The target is a Zn-ribbon domain-containing OB-fold protein from an unclassified Arthrobacter, or possibly one domain of it. Its binding site spans an exposed strand edge, a largely hydrophobic sheet face, an N-terminal helix and the neighbouring loops.

Target sequence: MNSNAYFREYSARAASGSAVLPRCGHCSTVFMPPRAACPECGAADPGWMPANGAAGTLYSFTVMGEGAQERIIGLAELDAITDGSKFYAQLLCDDTSQLTMGAAVTVGTADLGSGELVPVLTLRGAGND

Starting minibinder, 83 residues: GIRTYHNGKHPPNSSEIVFFIIAKYYELSQKENLSLEEKVEIIVQELLKGDGKKIYKAFNEKEIKEFFKEDAYFILKEFKFIN

Co-folded model of the target and the binder:
């Protein structure tokens, strides 16, 4: 079993502006990272579901690097996911004072400097007021 | 450095694997003589010791080891730690 095709499809869809989540065609488990087999039931035929615009809450985040190289990787509980799986992506945040546990986030795609769109989470300004 | 923040108690699920891979890779990258392959092997061995195996309910440990290796490479590449 080789997951490279699933990696490429996930990235290719994001690069065209369409973030997606893997979803098992057999048991409907949504999981990360993309791979050729469902981790719950073992079925070898994972599908995809749309993720652009999906709303959720920030479950956890990691701040990495120093100074100008600092970046944030977030994990989100998306409203569309029903089995406890988390979406993860680099988190875009205009105002880091809004970076709190449980903050509202939205899935999208963005070019982070490579020239290629990748999946991202963005803060939606909720929770500060 | 690297700082990780959680919404409460840290549950054993796919999110643990992601942040463990990232944090451990960052830690190991402080060492002069470790290749990418060596770092990934260390990460995979540590994942096999922990509760992260539980996300692969349909598979045996040999299969899970291969999935952890794929997970590590994908996650490190996805977040631009490697090419």
């Amino acid at each position: 079993m080789n997951s490279n095709a699933y990696f490429r499809e996930y990235s290719a869809r994001a690069a065209s502006g369409s973030a997606v989540l893997p979803r098992c065609g057999h048991c409907s488990t949504v999981f990360m990272p993309p791979r050729a087999a469902c981790p719950e039931c073992g079925a070898a035929d994972p599908g995809w579901m749309p993720a652009n615009g999906a709303a959720g809450t920030l479950y956890s985040f990691t701040v990495m690097g120093e100074g100008a190289q600092e970046r944030i990787i977030g994990l989100a509980e998306l409203d569309a996911i029903t089995d406890g799986s988390k979406f993860y992506a680099q988190l875009l945040c205009d105002d880091t004072s809004q970076l709190t546990m449980g903050a509202a986030v939205t899935v999208g795609t963005a070019d982070l400097g490579s020239g290629e769109l990748v999946p991202v989470l963005t803060l939606r300004g909720a929770g500060n007021d | 450095g690297i700082r990780t923040y959680h919404n409460g108690k840290h549950p054993p699920n796919s999110s643990e694997i992601v942040f463990f891979i990232i944090a451990k890779y960052y830690e190991l990258s402080q060492k002069e003589n470790l290749s990418l392959e060596e770092k990934v092997e260390i990460i995979v061995q540590e994942l096999l010791k922990g509760d992260g195996k539980k996300i692969y309910k349909a598979f045996n440990e040999k299969e899970i080891k291969e999935f952890f290796k794929e997970d590590a490479y994908f996650i490190l590449k996805e977040f631009k730690f490697i090419n």

The binder's short N-terminal strand pairs with the target backbone at Phe61 and Val63. Its first helix sets Phe19 on the sheet, while its third brings Phe74, Ile75 and Phe79 against the target's helix and the surface around Tyr88. All structures and outcomes here come from a computer model's assessment of the interface, with nothing measured experimentally. Each round is compared with the incumbent, the best design so far.

## Round 1: I2L+S15K

Predicted affinity is about level with I2L+S15K, so the starting design remains the incumbent. Binder Ile2 rests against target Thr62 and Met64, whereas leucine only grazes that strand. Binder Ser15, in the first helix, sits against target Leu75 and Lys86, but the longer lysine finds no lasting partner. These contacts appear dispensable at this stage.

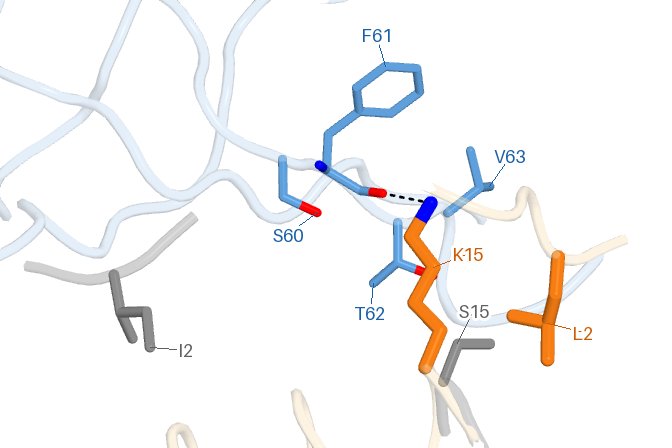
S15K and I2L near target Ser60, Phe61, Thr62 and Val63, with the old binder laid onto the new pose, old side chains gray, new ones orange and target residues blue. These views use one predicted model apiece and draw its polar contacts as dashes; the discussion ignores those that don't recur across predictions.

## Round 2: N13Q

N13Q makes little difference to predicted affinity and is not kept. Binder Asn13 brushes target Lys86 from a loop, and glutamine, one carbon longer, has no stable contact. Binder Ile22 also loses its packing against target Met64 and Ile73, at no evident cost.

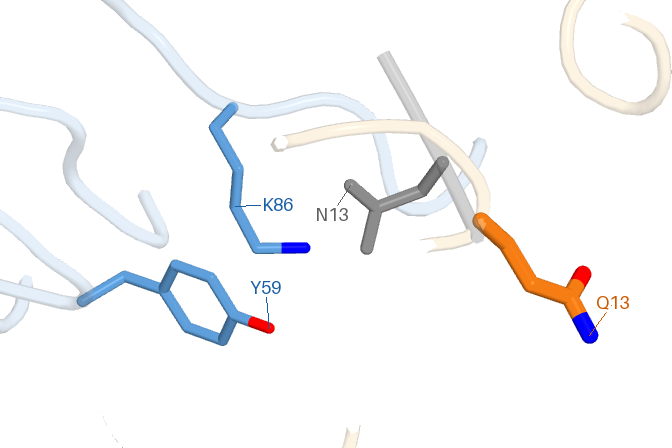
N13Q with target Tyr59 and Lys86.

## Round 3: P11S+F74D+F79L

With P11S+F74D+F79L, predicted affinity falls, and the incumbent stays. Binder Pro11 hardly reaches target Tyr59, but Phe74 nestles among target Phe7, Tyr10, Pro33 and Pro34, and binder Phe79 covers target Ile73, Tyr88 and Ala89. The variant cannot be placed reliably, so its contacts are unknown. Aspartate in a hydrophobic pocket is a plausible cause, since stripping water from a charge is costly, although the three substitutions cannot be separated.

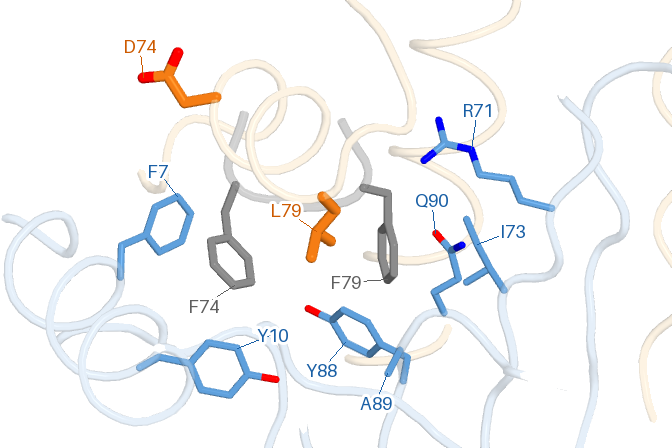
F79L and F74D laid onto the earlier pose, with target Phe7, Tyr10, Ile73 and Tyr88.

## Round 4: N7P+F67L

Predicted affinity rises with N7P+F67L, which becomes the incumbent. Just past the binder's strand, Asn7 makes a backbone hydrogen bond to target Tyr59. Proline gives this up and lays its ring against target Tyr59 and Met101. In the binder's third helix, Phe67 has no steady partner, while leucine packs against target Arg35 and hydrogen-bonds to it through the backbone.

Binder Tyr5 also reaches target Met101, and binder Ser15 gains a backbone bond to target Met32. Either substitution, or both, could account for the gain.

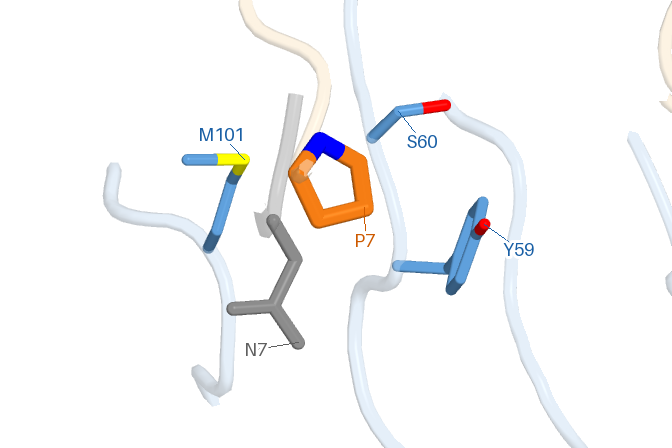
N7P with target Tyr59, Ser60 and Met101.

## Round 5: R3Y+A58K+E78Q

R3Y+A58K+E78Q lowers predicted affinity and is discarded. Binder Arg3 pairs its backbone with target Val63, but tyrosine pairs with Phe61 instead, and the pose shifts. Binder position 58 trades alanine's contact with target Cys41 for a lysine salt bridge to Glu40. At binder position 78, a marginally engaged glutamate gives way to a glutamine that bonds to the backbone of target Tyr88. The strand's slip in register may outweigh these new polar contacts, though no substitution is tested alone.

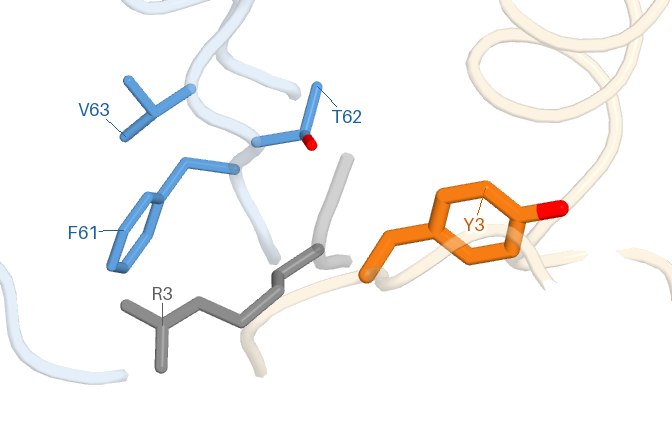
R3Y with target Phe61, Thr62 and Val63.

## Round 6: P7F

Predicted affinity falls sharply with P7F, so proline stays. Both side chains touch target Tyr59 and Met101, but in the variant binder Tyr5 loses target Met101, and binder Ser15 and Glu16 lose packing against target Tyr88 and Lys86, respectively. The larger ring may displace its neighbours, or the loop may need proline's backbone restraint. Touching the same residues does not guarantee the same fit.

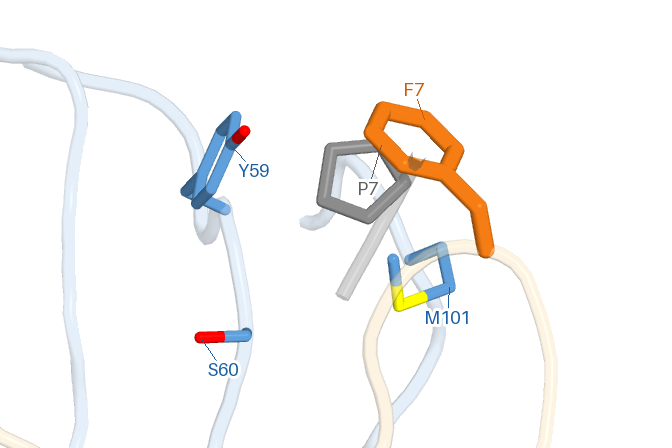
P7F with target Tyr59, Ser60 and Met101.

## Round 7: L67M

L67M leaves predicted affinity about the same, and leucine is retained. Methionine still lies against target Arg35, although the backbone hydrogen bond disappears, and binder Phe59 picks up target Ala37. Either aliphatic residue seems able to rest along the arginine's hydrocarbon stem.

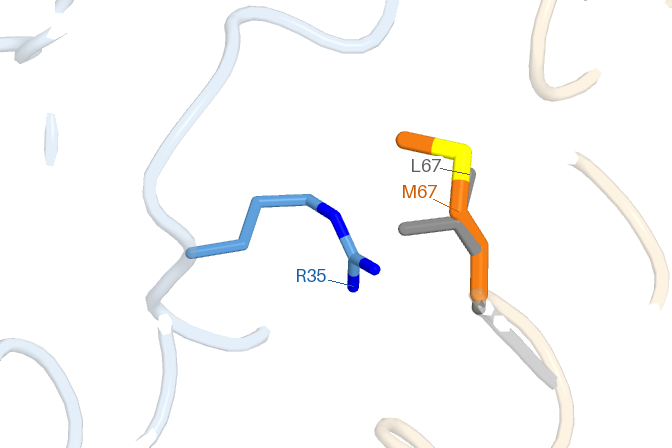
L67M beside target Arg35.

## Round 8: R3I+Y5V+F74V

R3I+Y5V+F74V brings a large fall in predicted affinity and is dropped. Binder Arg3 and Tyr5 pair their backbones with target Val63 and Phe61. Both pairings vanish in the shifted pose, where isoleucine leans on target Thr62 and valine scarcely reaches Ser60. At binder position 74, valine keeps only target Phe7 from the pocket that phenylalanine fills. Two parts of the interface deteriorate together, so the cost cannot be assigned to either.

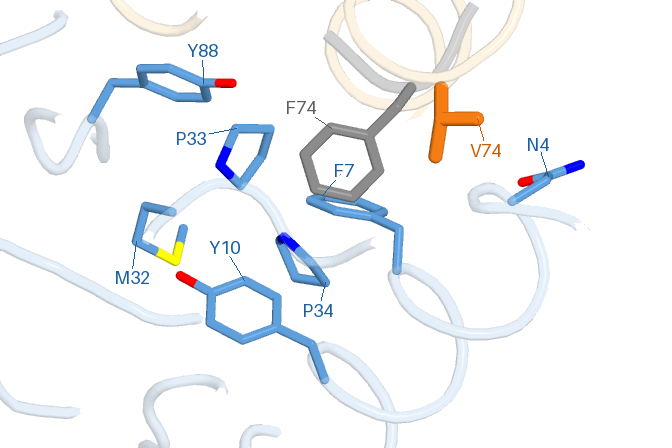
F74V with target Phe7, Tyr10, Met32, Pro33, Pro34 and Tyr88.

## Round 9: G1Q+E16W

Predicted affinity falls with G1Q+E16W, and neither substitution is kept. Glutamine at the binder's N terminus preserves glycine's backbone bond to target Gly65. In the first helix, binder Glu16 forms a salt bridge with target Lys86, whereas tryptophan merely skims target Leu75. The lost charge pair is the likelier cause, though this round does not isolate it.

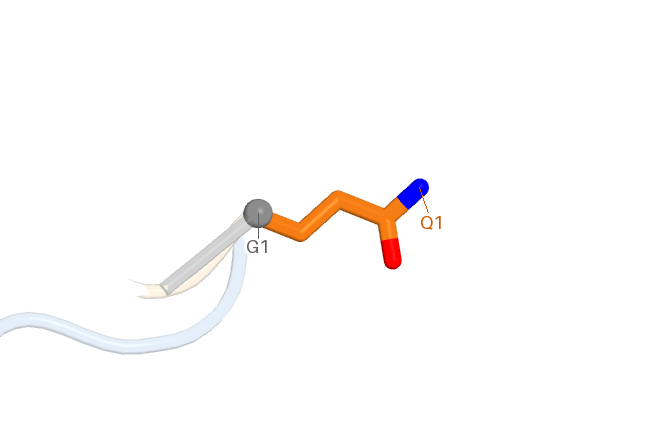
G1Q, with no target residue close enough to draw.

## Round 10: P12K

P12K produces a large rise in predicted affinity and gives a new incumbent. Neither proline nor lysine at this binder loop position holds a steady contact with the target, and some contacts elsewhere disappear, including the backbone bond from binder Lys57 to target Pro39. The contacts do not explain the gain. One possibility is that removing proline lets the loop enter the first helix with less strain.

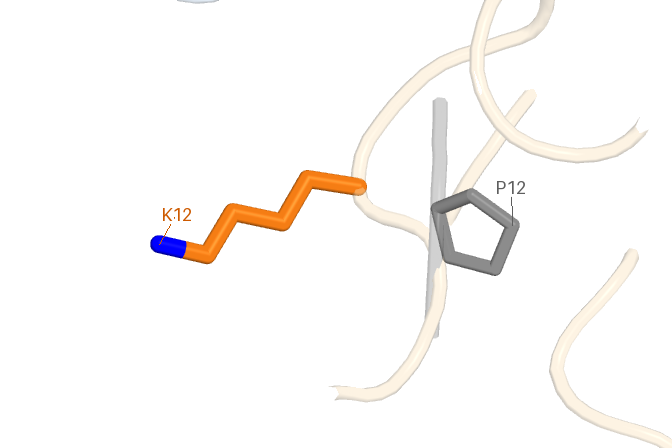
P12K, with no target residue near enough to show.

## Round 11: I2L+E32K

Predicted affinity holds steady with I2L+E32K, and the incumbent is unchanged. Leucine at binder position 2 meets target Met64 just as isoleucine does. Binder position 32 lies in a loop that engages the target with neither charge, consistent with the reversal having little effect.

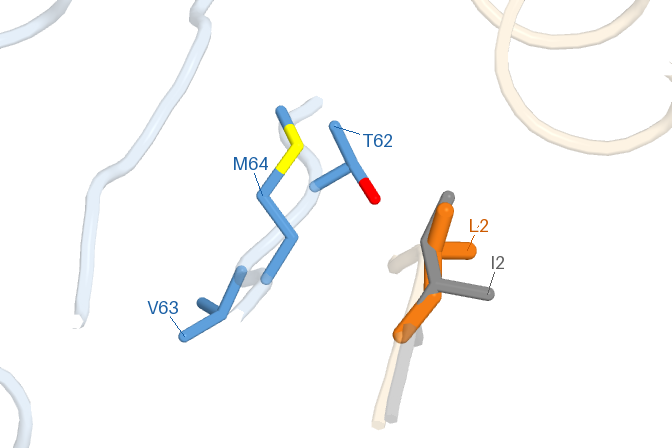
I2L with target Thr62, Val63 and Met64.

## Round 12: F74G+E78L

With F74G+E78L, predicted affinity falls steeply, and the pair is rejected. Binder Phe74 fills the space between target Phe7, Tyr10, Met32, Pro33, Pro34 and Tyr88, while glycine makes only glancing contact with Phe7. Binder Leu78 packs against target Tyr10, which glutamate only brushes. The emptied pocket probably dominates, in keeping with the earlier variants lacking this ring, and glycine may also loosen the helix.

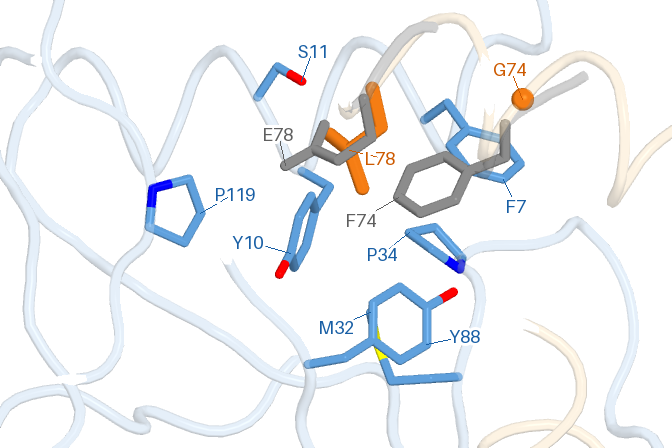
F74G and E78L with target Phe7, Tyr10, Met32, Pro34 and Tyr88.

## Round 13: A58G

A58G causes a large fall in predicted affinity, so alanine stays. Binder Ala58 touches target Cys41 from a loop, and glycine loses that contact. Its neighbours Tyr56 and Lys57 regain contacts with target Arg35, Pro39 and Glu40, without compensating. Alanine's single methyl group may matter both for packing and for limiting the loop's flexibility.

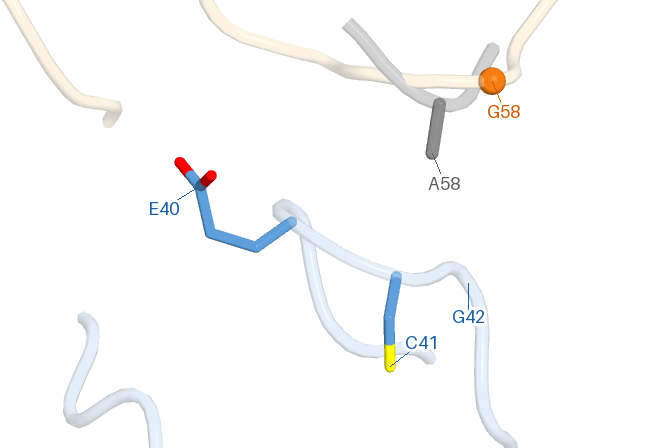
A58G with target Glu40, Cys41 and Gly42.

## Round 14: I2L+H10P+D51Y

Predicted affinity rises with I2L+H10P+D51Y, and all three are carried forward. Binder position 2 keeps its contact with target Met64. Binder positions 10, in a loop, and 51, in the second helix, have no stable target contact before or after. The only addition is binder Glu70 packing against target Ser3, which explains little. Because I2L appears in two neutral rounds, an indirect effect of the other substitutions, such as loop stiffening by proline, seems more likely.

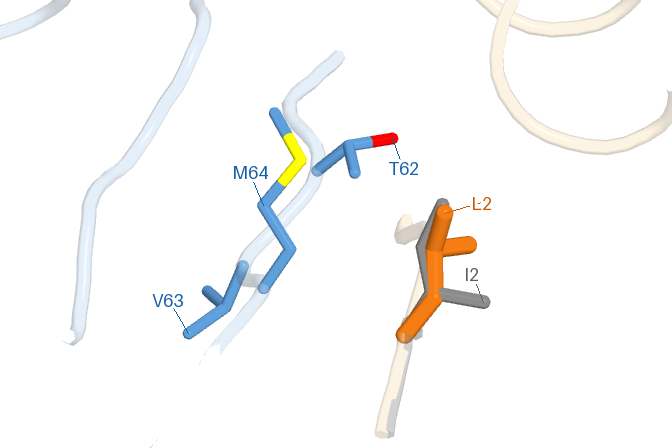
I2L alongside target Thr62, Val63 and Met64.

## Round 15: I75V+F79P

I75V+F79P makes predicted affinity fall sharply and is set aside. Binder Ile75 rests on target Tyr88, while binder Phe79 covers target Ile73, Tyr88 and Ala89 and bonds through its backbone to Arg71. Neither replacement keeps a lasting contact, and the pose moves. Lost hydrophobic coverage is a likely reason, perhaps compounded by proline distorting the end of the helix.

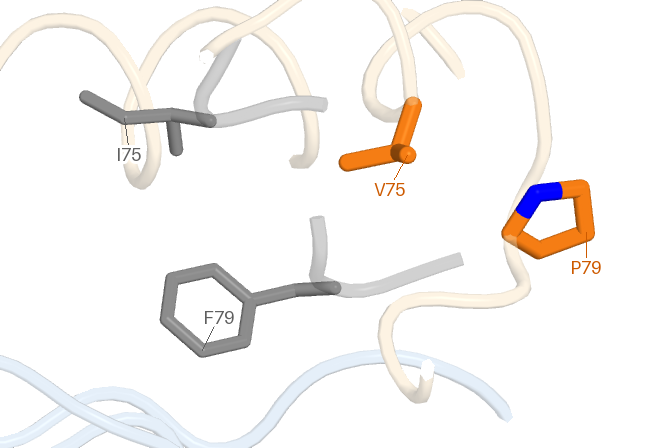
F79P and I75V, with the old binder laid onto the new pose and no target residue close enough to draw.

## Round 16: E16F

Predicted affinity falls a long way with E16F, and the incumbent stands. Phenylalanine packs against target Leu75 but forfeits glutamate's salt bridge and packing with target Lys86. Binder Tyr5 and His6 also lose contacts with target Ser60. Together with the tryptophan variant, this suggests that the position is better served by a negative charge than by aromatic bulk.

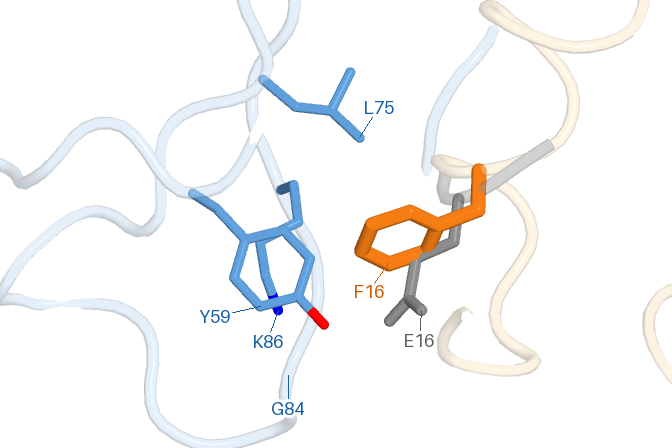
E16F with target Tyr59, Leu75, Gly84 and Lys86.

## The resulting design

The best design comes from round 14 and carries I2L+N7P+H10P+P12K+D51Y+F67L. Its predicted affinity is far above that of the start, and its interface is modelled with confidence.

Final sequence: GLRTYHPGKPPKNSSEIVFFIIAKYYELSQKENLSLEEKVEIIVQELLKGYGKKIYKAFNEKEIKELFKEDAYFILKEFKFIN

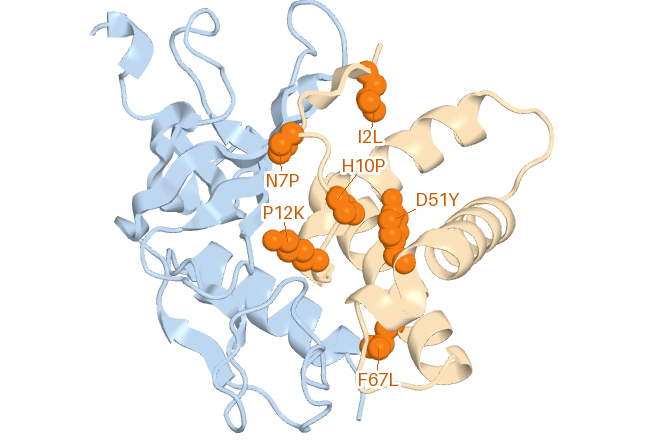
The whole final complex, with the target pale blue, the binder pale orange and side chains that differ from the start as orange spheres.

## What this target wants

The predictions favor a binder strand held in register, with Arg3 and Tyr5 pairing to target Val63 and Phe61, and either isoleucine or leucine at binder position 2. They also favor bulky hydrophobic residues on the third helix: Phe74 in the pocket by target Phe7 and Tyr10, and Ile75 and Phe79 around target Tyr88. The evidence for both regions comes from combined substitutions. Binder Phe19 covers the sheet too, but is never varied.

Around this core, the preferred binder residues are proline at 7 against target Tyr59, glutamate at 16 opposite target Lys86, alanine at 58 against target Cys41, and leucine or methionine at 67 along target Arg35. Positions without direct contacts also count: lysine is strongly preferred to proline at binder position 12, and Pro10 or Tyr51 may help.

The predictions argue against shifting the binder's strand, shrinking or charging its hydrophobic anchors, placing aromatic rings at positions 7 or 16, and putting glycine at 58.